# Sequence changes in a two-helix minibinder for polygalacturonase

A tyrosine dominates this site. It sits in a loop of the target, next to an asparagine and a histidine, and offers a broad aromatic face with a polar edge. The target is a polygalacturonase from Asteroideae, and the sequence shown may be only one of its domains. The binder is a 68-residue minibinder that meets it with two helices. All structures here are computer models, and every binding outcome is a prediction made from them, not a measurement.

Target sequence: MGSEVRVVTASPLQWHTYNTNLTGFIPKHWNPKLTHMYFSNNKLNGTIPTSLTLLESLKFLNLSSNQLTGEIPTSFADLISLQNLSLSSNSRSGLIPRSIPTIPKLTHLDLSSNQFNGTIPRSISEMKSLKYLNLVHNNFHGVMPFNASFISKLDVFKISGNDNLCYNHSIV

Starting binder sequence: DAVLRELAQLAAALREELGKMIRERDRRRRSGEPVSEEEERKTRNKISSLREVIEEVERKMRRRRRQQ

Predicted structure:
Amino acid sequence: MGSEVRVVTASPLQWHTYNTNLTGFIPKHWNPKLTHMYFSNNKLNGTIPTSLTLLESLKFLNLSSNQLTGEIPTSFADLISLQNLSLSSNSRSGLIPRSIPTIPKLTHLDLSSNQFNGTIPRSISEMKSLKYLNLVHNNFHGVMPFNASFISKLDVFKISGNDNLCYNHSIV
Amino acid sequence: DAVLRELAQLAAALREELGKMIRERDRRRRSGEPVSEEEERKTRNKISSLREVIEEVERKMRRRRRQQ
């Protein structure tokens, strides 16, 4: 039986548990008005529960540096307030869901150091609010879909460590 | 080699964008315009990020040349 992470702040809208050696699964039950969830640098395992997608006020989700597995739930697009998503340094797999680029306010997307695969959705280039994109050290393949204009508008773009990615802009 | 030409075109476009960023940073430094620490950090991150992408593209070009 896995253990649940406890709230470490007094704020009912923010949940912070950094670097506390916490283990077990991410809880399925949350204050629906939660805006910030910071669980980085722990030993959380299992998958991301789909019930997190009910948190319509969630702005910041950082689950980096844990032992999380599985794919990004496609229903993450329902996180309409989400601005910052970090899942870096886990054992996550599968594709970037094509619904992720539809999150209207997303500015920060860090999927680095996982086992994500497939192609990088071209529709990411249509995300008006995006400023930070880190995809390093995954198993992406196909054509890197971004041109120099899009790349230069980002505050950060990192893509190394995907050996099977191609960088051809066009094929006639 | 069409692949090498496309990679070279991407690298050149990225280097042009990098040059614009560096010239603007240098212009601001000479002018004495006040710039917040946050803005300086963002400029440093953008320049570093763009250099990393350029190096990755150029690394792919070197690999392609060796395969020929």
């Amino acid at each position: 039986m896995g253990s649940e992470v406890r709230v470490v702040t007094a704020s009912p809208l923010q949940w912070h548990t950094y670097n506390t050696n916490l283990t077990g699964f991410i809880p399925k039950h949350w204050n629906p008005k939660l805006t910030h969830m910071y669980f980085s640098n722990n030993k959380l395992n299992g998958t991301i529960p789909t019930s997190l997608t009910l948190l319509e006020s969630l702005k910041f989700l950082n689950l980096s540096s844990n032992q999380l597995t599985g794919e990004i739930p496609t229903s993450f697009a329902d996180l309409i307030s989400l601005q910052n998503l970090s899942l870096s340094s886990n054992s996550r797999s599968g594709l970037i869901p094509r619904s992720i680029p539809t999150i209207p306010k997303l500015t920060h997307l860090d999927l680095s150091s996982n086992q994500f695969n497939g192609t990088i959705p071209r529709s990411i280039s249509e995300m008006k609010s995006l400023k930070y994109l880190n995809l390093v050290h995954n198993n992406f393949h196909g054509v890197m879909p971004f041109n120099a204009s899009f790349i230069s508008k980002l505050d950060v773009f990192k893509i190394s460590g995907n050996d099977n990615l191609c960088y051809n802009h066009s094929i006639v | 080699d069409a692949v090498l030409r496309e990679l070279a075109q991407l690298a050149a476009a990225l280097r042009e964008e990098l040059g614009k960023m560096i010239r603007e940073r240098d212009r601001r430094r000479r002018s004495g315009e006040p710039v917040s620490e946050e803005e300086e950090r963002k400029t440093r991150n953008k320049i570093s990020s763009l250099r990393e992408v350029i190096e990755e593209v150029e690394r792919k070009m070197r690999r392609r040349r060796r395969q020929q």

The tyrosine is Y167 of the target. In the starting model, the binder's L7 and L10 (helix 1) and V57 and K60 (helix 2) pack against it, and K60 also hydrogen-bonds to the backbone of the target's D163 and L165. Further along, the binder's L14 and V53 cover the target's I151, V53 also meets F157, and K46 lies against L154 and D155. At the rim, the binder's V3 and E6 touch N168. Each candidate below is compared with the reference, the best design so far.

## E6Y/M21Y

E6Y/M21Y: a far worse binder, by prediction. Both swaps are in helix 1. In the reference, E6 packs on the target's N168 and M21 on its S152. The model finds no reliable placement for the variant, so its new contacts cannot be read. Two bulky aromatic rings beside small polar residues may be hard to accommodate. The reference stays.

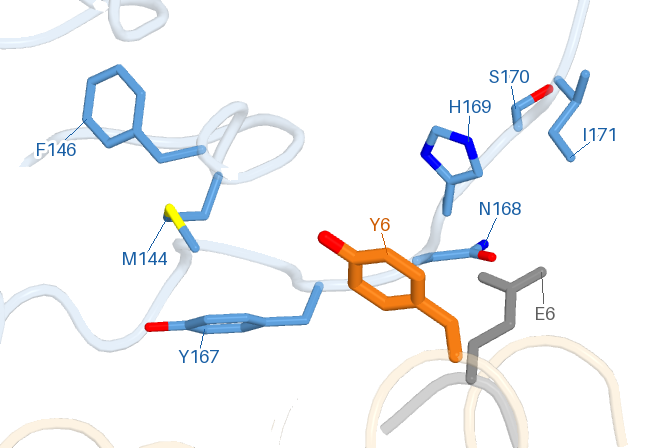
Close-up of E6Y, old side chain gray, new one orange and target residues blue, including N168, H169 and Y167. Only one of the repeated predictions is pictured each time, with dashes for its possible hydrogen bonds; the discussion ignores those that don't recur across predictions.

## E6Q/E52Y

The binder is altered by E6Q/E52Y, and its predicted grip on the target is thereby greatly loosened. E6 packs on the target's N168, while E52, in helix 2, only grazes K158. Again no trustworthy pose emerges. Glutamine is close to glutamate in size but uncharged, and tyrosine removes a negative charge near the lysine; lost charge may therefore contribute. The reference is unchanged.

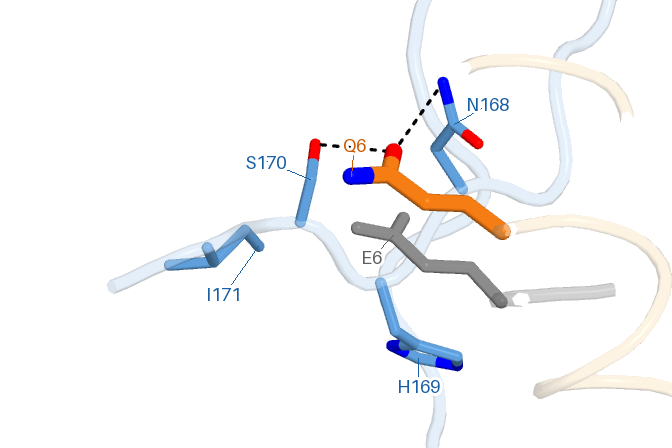
Close-up of E6Q near the target's N168, H169, S170 and I171.

## E6Y/K60T

After E6Y/K60T, the predicted affinity for the target is lower. This time the pose is readable, but it has shifted. Y6 leaves N168 for the target's V143 and the backbone of M144. T60 touches C166 and no longer reaches the backbone of D163 and L165 or the face of Y167. The binder's L10 and V57 also leave Y167, though L10 gains N147 and A148. Threonine is probably too short to replace lysine here. The reference stands.

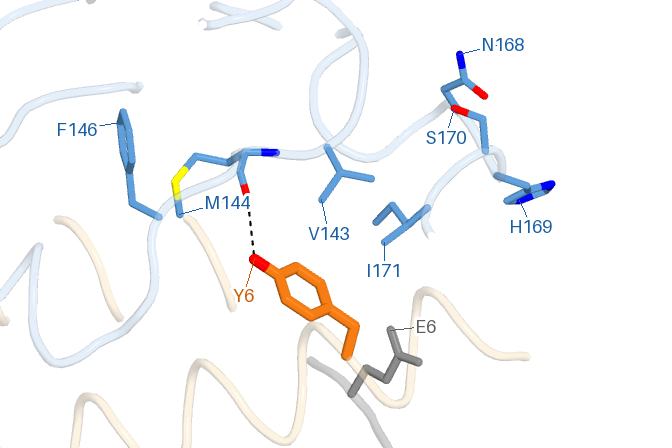
Close-up of E6Y with the target's V143, M144 and N168 among the residues drawn.

## L50Q/V53R

The L50Q/V53R variant's engagement with the target likely fades, and by a large margin. Both positions are in helix 2. L50 makes slight contact with the target's I151, and V53 packs on I151 and F157. The variant has no dependable pose. Arginine brings a charge to a patch where valine met nonpolar side chains, a likely reason for the loss. The reference is kept.

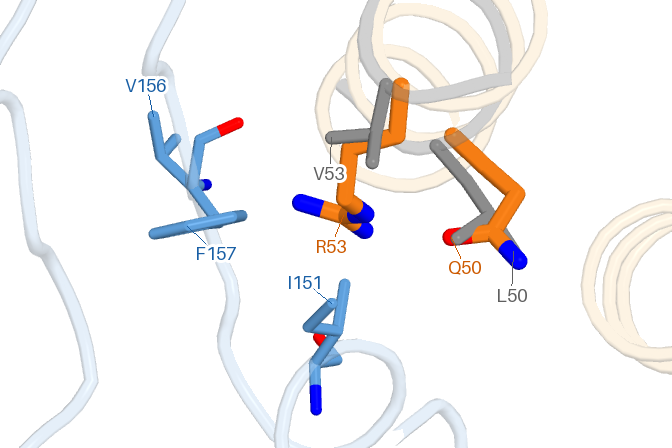
Close-up of V53R and L50Q, laid onto the earlier design's pose, with the target's I151, V156 and F157.

## E6L/K46R

It is the E6L/K46R variant whose binding to the target is assessed here, and that binding is predicted to be weaker than that of the running best. L6 still packs on the target's N168 and adds S170. R46 stays against D155 and hydrogen-bonds to the backbone of S152, but gives up L154. The contact changes are mixed; a greasy leucine beside polar N168 and S170 may gain little. The reference does not change.

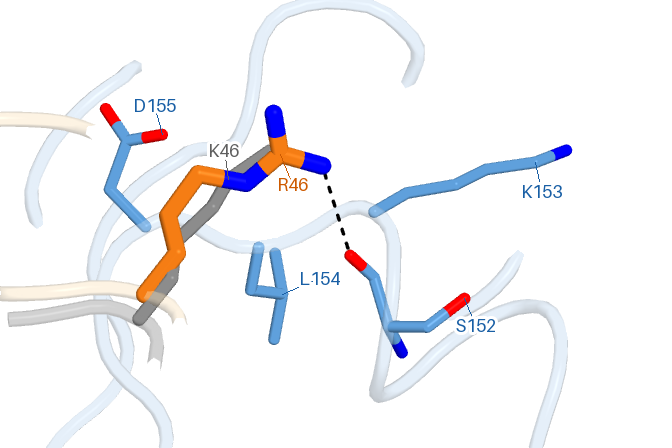
Close-up of K46R with the target's S152, K153, L154 and D155.

## E6G/K60R

E6G/K60R: a better binder, by prediction. At position 6 the glutamate's packing on the target's N168 disappears, and glycine only grazes H169. At position 60, arginine still packs on Y167 and hydrogen-bonds to the backbone of L165, with N162 replacing D163 as the second partner. Arginine probably succeeds here because it keeps lysine's length and positive charge. The two swaps came together, so neither can be credited alone. This candidate becomes the reference.

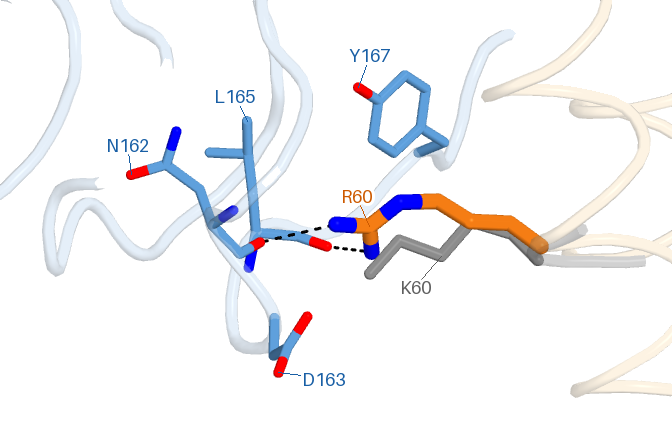
Close-up of K60R with the target's N162, D163, L165 and Y167.

## L14Q/E56S

The binder is altered by L14Q/E56S. Its modelled grip on the target is thereby much loosened. In the reference, L14 of helix 1 packs on the target's A148 and I151, and E56 of helix 2 packs on S160. No reliable pose is found for the variant. Glutamine is polar where leucine covered nonpolar side chains, which probably hurts. The reference remains.

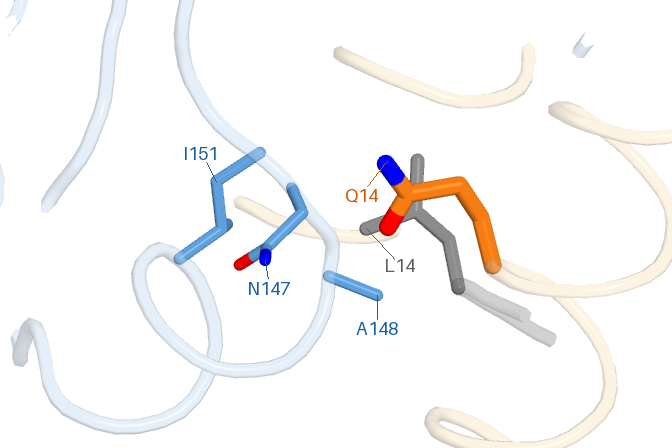
Close-up of L14Q with the target's N147, A148 and I151.

## E56S/R60Y

After E56S/R60Y, the affinity for the target is predicted to be far lower. E56 packs on the target's S160; R60 packs on Y167 and hydrogen-bonds to the backbone of N162 and L165. The variant's placement is too uncertain to show what replaces these contacts. Tyrosine could still stack on an aromatic ring, but it lacks arginine's positive charge and reach, a likely cost. The reference holds.

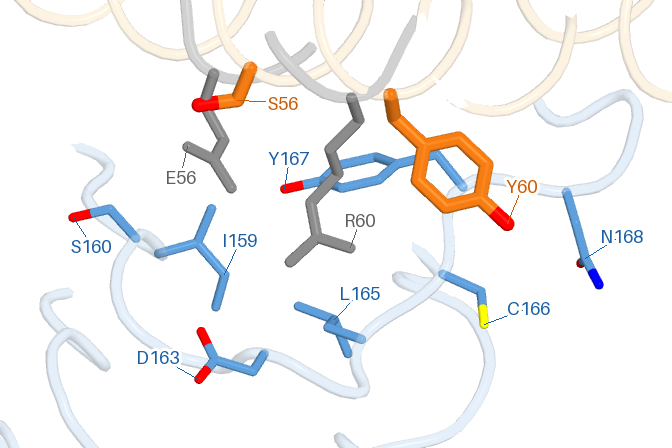
Close-up of R60Y and E56S, with the target's S160, L165 and Y167 among the residues drawn.

## K46H/V53W

The K46H/V53W variant's engagement with the target likely fades, and severely. K46 packs on the target's D155, and V53 on I151 and F157. The model gives no confident arrangement after the swaps. Tryptophan is nonpolar enough for this patch but far larger than valine, so crowding is a plausible cause. The reference is retained.

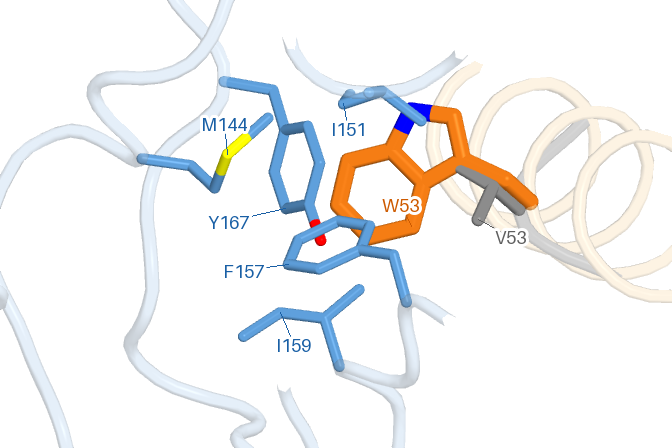
Close-up of V53W, laid onto the earlier design's pose, with the target's I151, F157 and Y167 among the residues drawn.

## Q9M/L10V

It is the Q9M/L10V variant whose binding to the target is assessed here, and the prediction puts it below that of the running best. Both swaps are in helix 1. M9 packs on the target's H169, which Q9 barely met, and V10 trades A148 for Y167, N168 and I171. Elsewhere the binder's L7 loses Y167, and L14 and V53 both lose I151, while A13, S49 and L50 gain contacts. The losses in the nonpolar core may outweigh the gains. The reference stays in place.

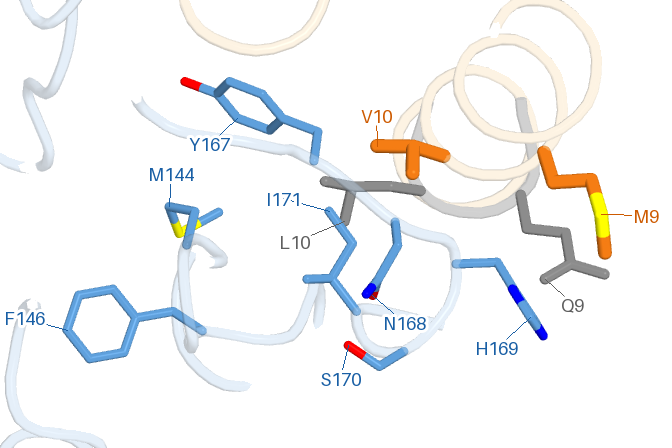
Close-up of L10V and Q9M, with the target's Y167, N168, H169 and I171 among the residues drawn.

## Q9I/K46E

Q9I/K46E: a far worse binder, by prediction. Q9 lies loosely by the target's H169 and S170, and K46 packs on D155. No pose of the variant can be trusted. Glutamate would set a negative charge near the negative D155, so repulsion is a likely factor. The reference is not replaced.

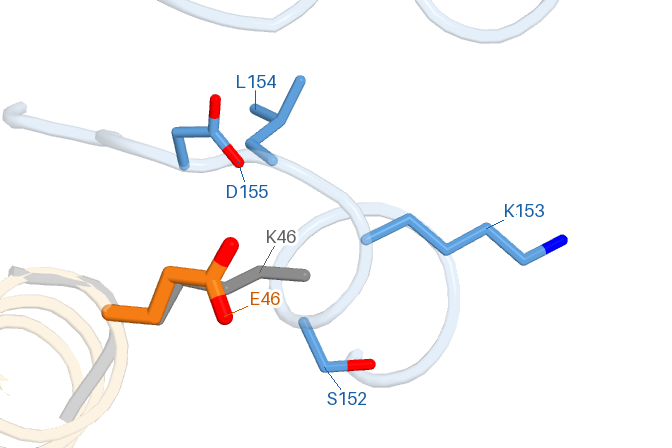
Close-up of K46E, laid onto the earlier design's pose, with the target's S152, K153, L154 and D155.

## R59E/R60T

The binder is altered by R59E/R60T, and its computed grip on the target is thereby greatly loosened. Position 59 has no steady target contact before or after. R60 loses everything: its packing on the target's Y167 and its hydrogen bonds to the backbone of N162 and L165. V53 also leaves I151. Short, uncharged threonine probably cannot do arginine's work. The reference carries on.

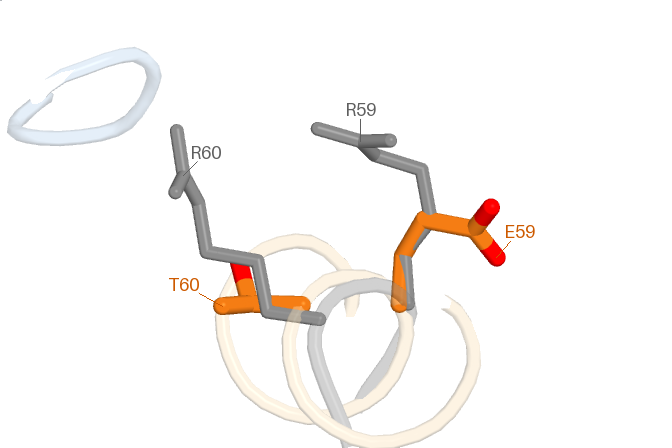
Close-up of R60T and R59E, with the old binder laid onto the new pose; no target residue is close enough to be drawn.

## L7N/R63Y

After L7N/R63Y, the predicted affinity for the target is about the same. L7 packs on the target's Y167, whereas N7 only brushes it. R63 grazes D163, and Y63 has no steady contact. In exchange, the binder's E56 packs on and hydrogen-bonds to Y167, and R60 adds a hydrogen bond to the backbone of D163. These polar gains may offset the lost leucine packing. The reference is left as it was.

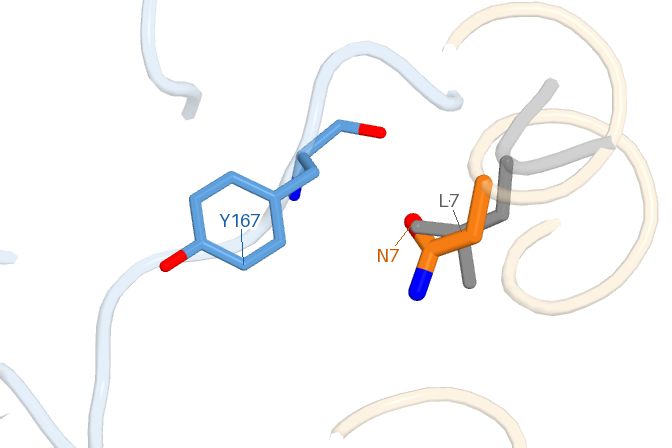
Close-up of L7N beside the target's Y167.

## L7Q/V53L

The L7Q/V53L variant's engagement with the target likely intensifies. Q7 makes only light contact with the target's Y167 and N168, while L53 keeps valine's packing on I151 and F157. Nearby, the binder's G6 forms a backbone-to-backbone hydrogen bond with H169, Q9 packs on H169, and L10 packs on N168; E56 loses S160. Leucine is slightly larger than valine and equally nonpolar, so it probably suits the I151 and F157 patch. The swaps are not separated, so the credit is shared. This candidate is the new reference.

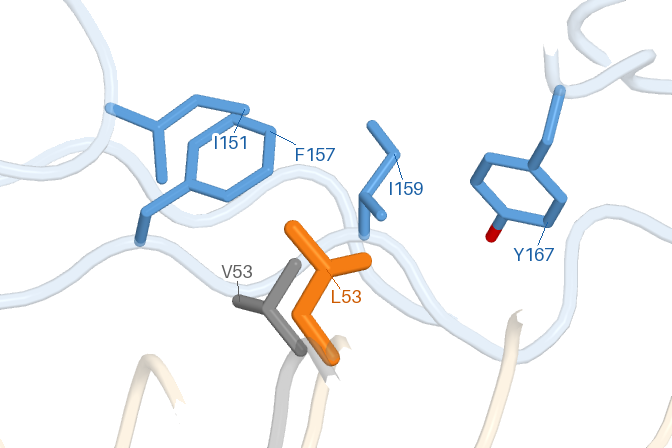
Close-up of V53L with the target's I151, F157, I159 and Y167.

## Q7M/P34D

It is the Q7M/P34D variant whose binding to the target is assessed here, and that binding is predicted to be weaker than that of the running best. M7 packs more fully on the target's Y167 and N168. Position 34, in the loop between the helices, touches nothing on the target in either design. Yet G6 loses its backbone hydrogen bond with H169, and Q9 its packing there. Those losses may cancel what methionine gains. The reference persists.

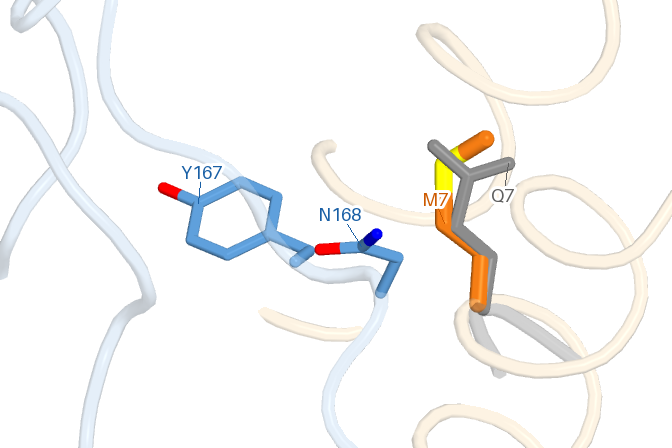
Close-up of Q7M with the target's Y167 and N168.

## L10F/K46R

L10F/K46R: no clear change in predicted binding. F10 packs on the target's M144, I151, Y167 and H169, a wider reach than L10 had on Y167 and N168. R46 keeps its packing and backbone hydrogen bond with D155 and forms a salt bridge to it, but loses L154 and lies near the like-charged K131. The binder's G6 and Q9 lose H169, and L14 loses I151. Gains and losses probably balance. The reference is not displaced.

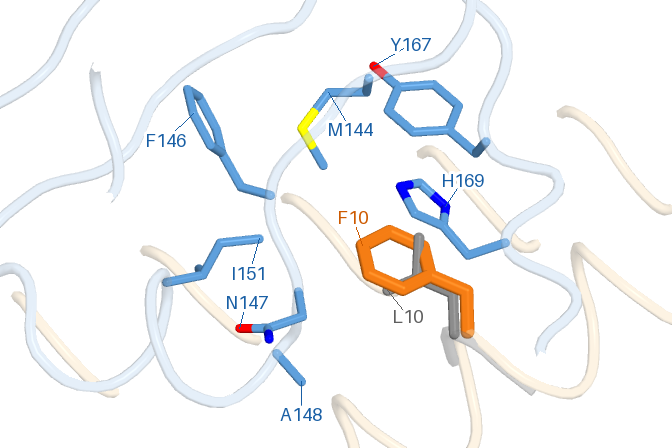
Close-up of L10F, with the target's M144, I151, Y167 and H169 among the residues drawn.

## The final design

The best design overall carries E6G, L7Q, V53L and K60R, and is predicted to bind better than the starting one.

Final binder sequence: DAVLRGQAQLAAALREELGKMIRERDRRRRSGEPVSEEEERKTRNKISSLRELIEEVERRMRRRRRQQ

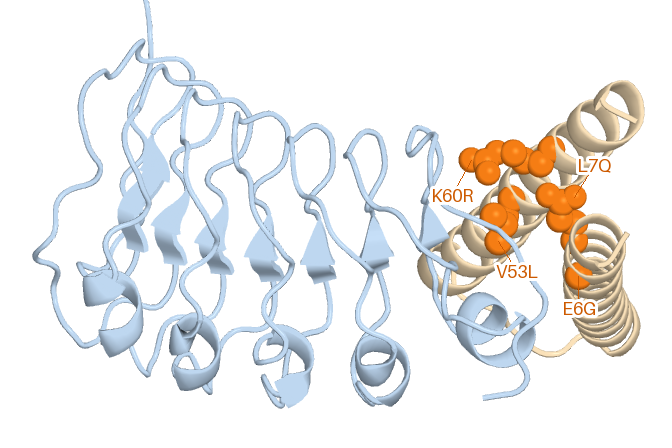
The whole final complex, target pale blue and binder pale orange, with side chains that differ from the start as orange spheres.

## What this target wants from a binder

The predictions favor a long, positively charged side chain at position 60, where it can lie on the target's Y167 and hydrogen-bond to nearby loop backbone. Arginine appears in the better designs, while threonine and tyrosine appear only in worse ones. The R59E/R60T result points most directly to position 60, since residue 59 makes no steady contact.

Position 53 favors a mid-sized nonpolar side chain against I151 and F157: valine or leucine, rather than charged arginine or bulky tryptophan. Leucine at 14 covers A148 and I151, and the one polar replacement fares badly, though alongside E56S. Position 46 favors a positive charge facing D155. Lysine is retained, arginine gives mixed results, and glutamate and histidine occur in much worse pairs.

Near N168 and H169, less can be more. Glycine at 6 and glutamine at 7 sit in the best design, where the backbone of G6 bonds to H169; larger side chains at 6 do not help in any pair tried. Because every candidate carries two swaps, these remain leanings, not proven rules for single positions.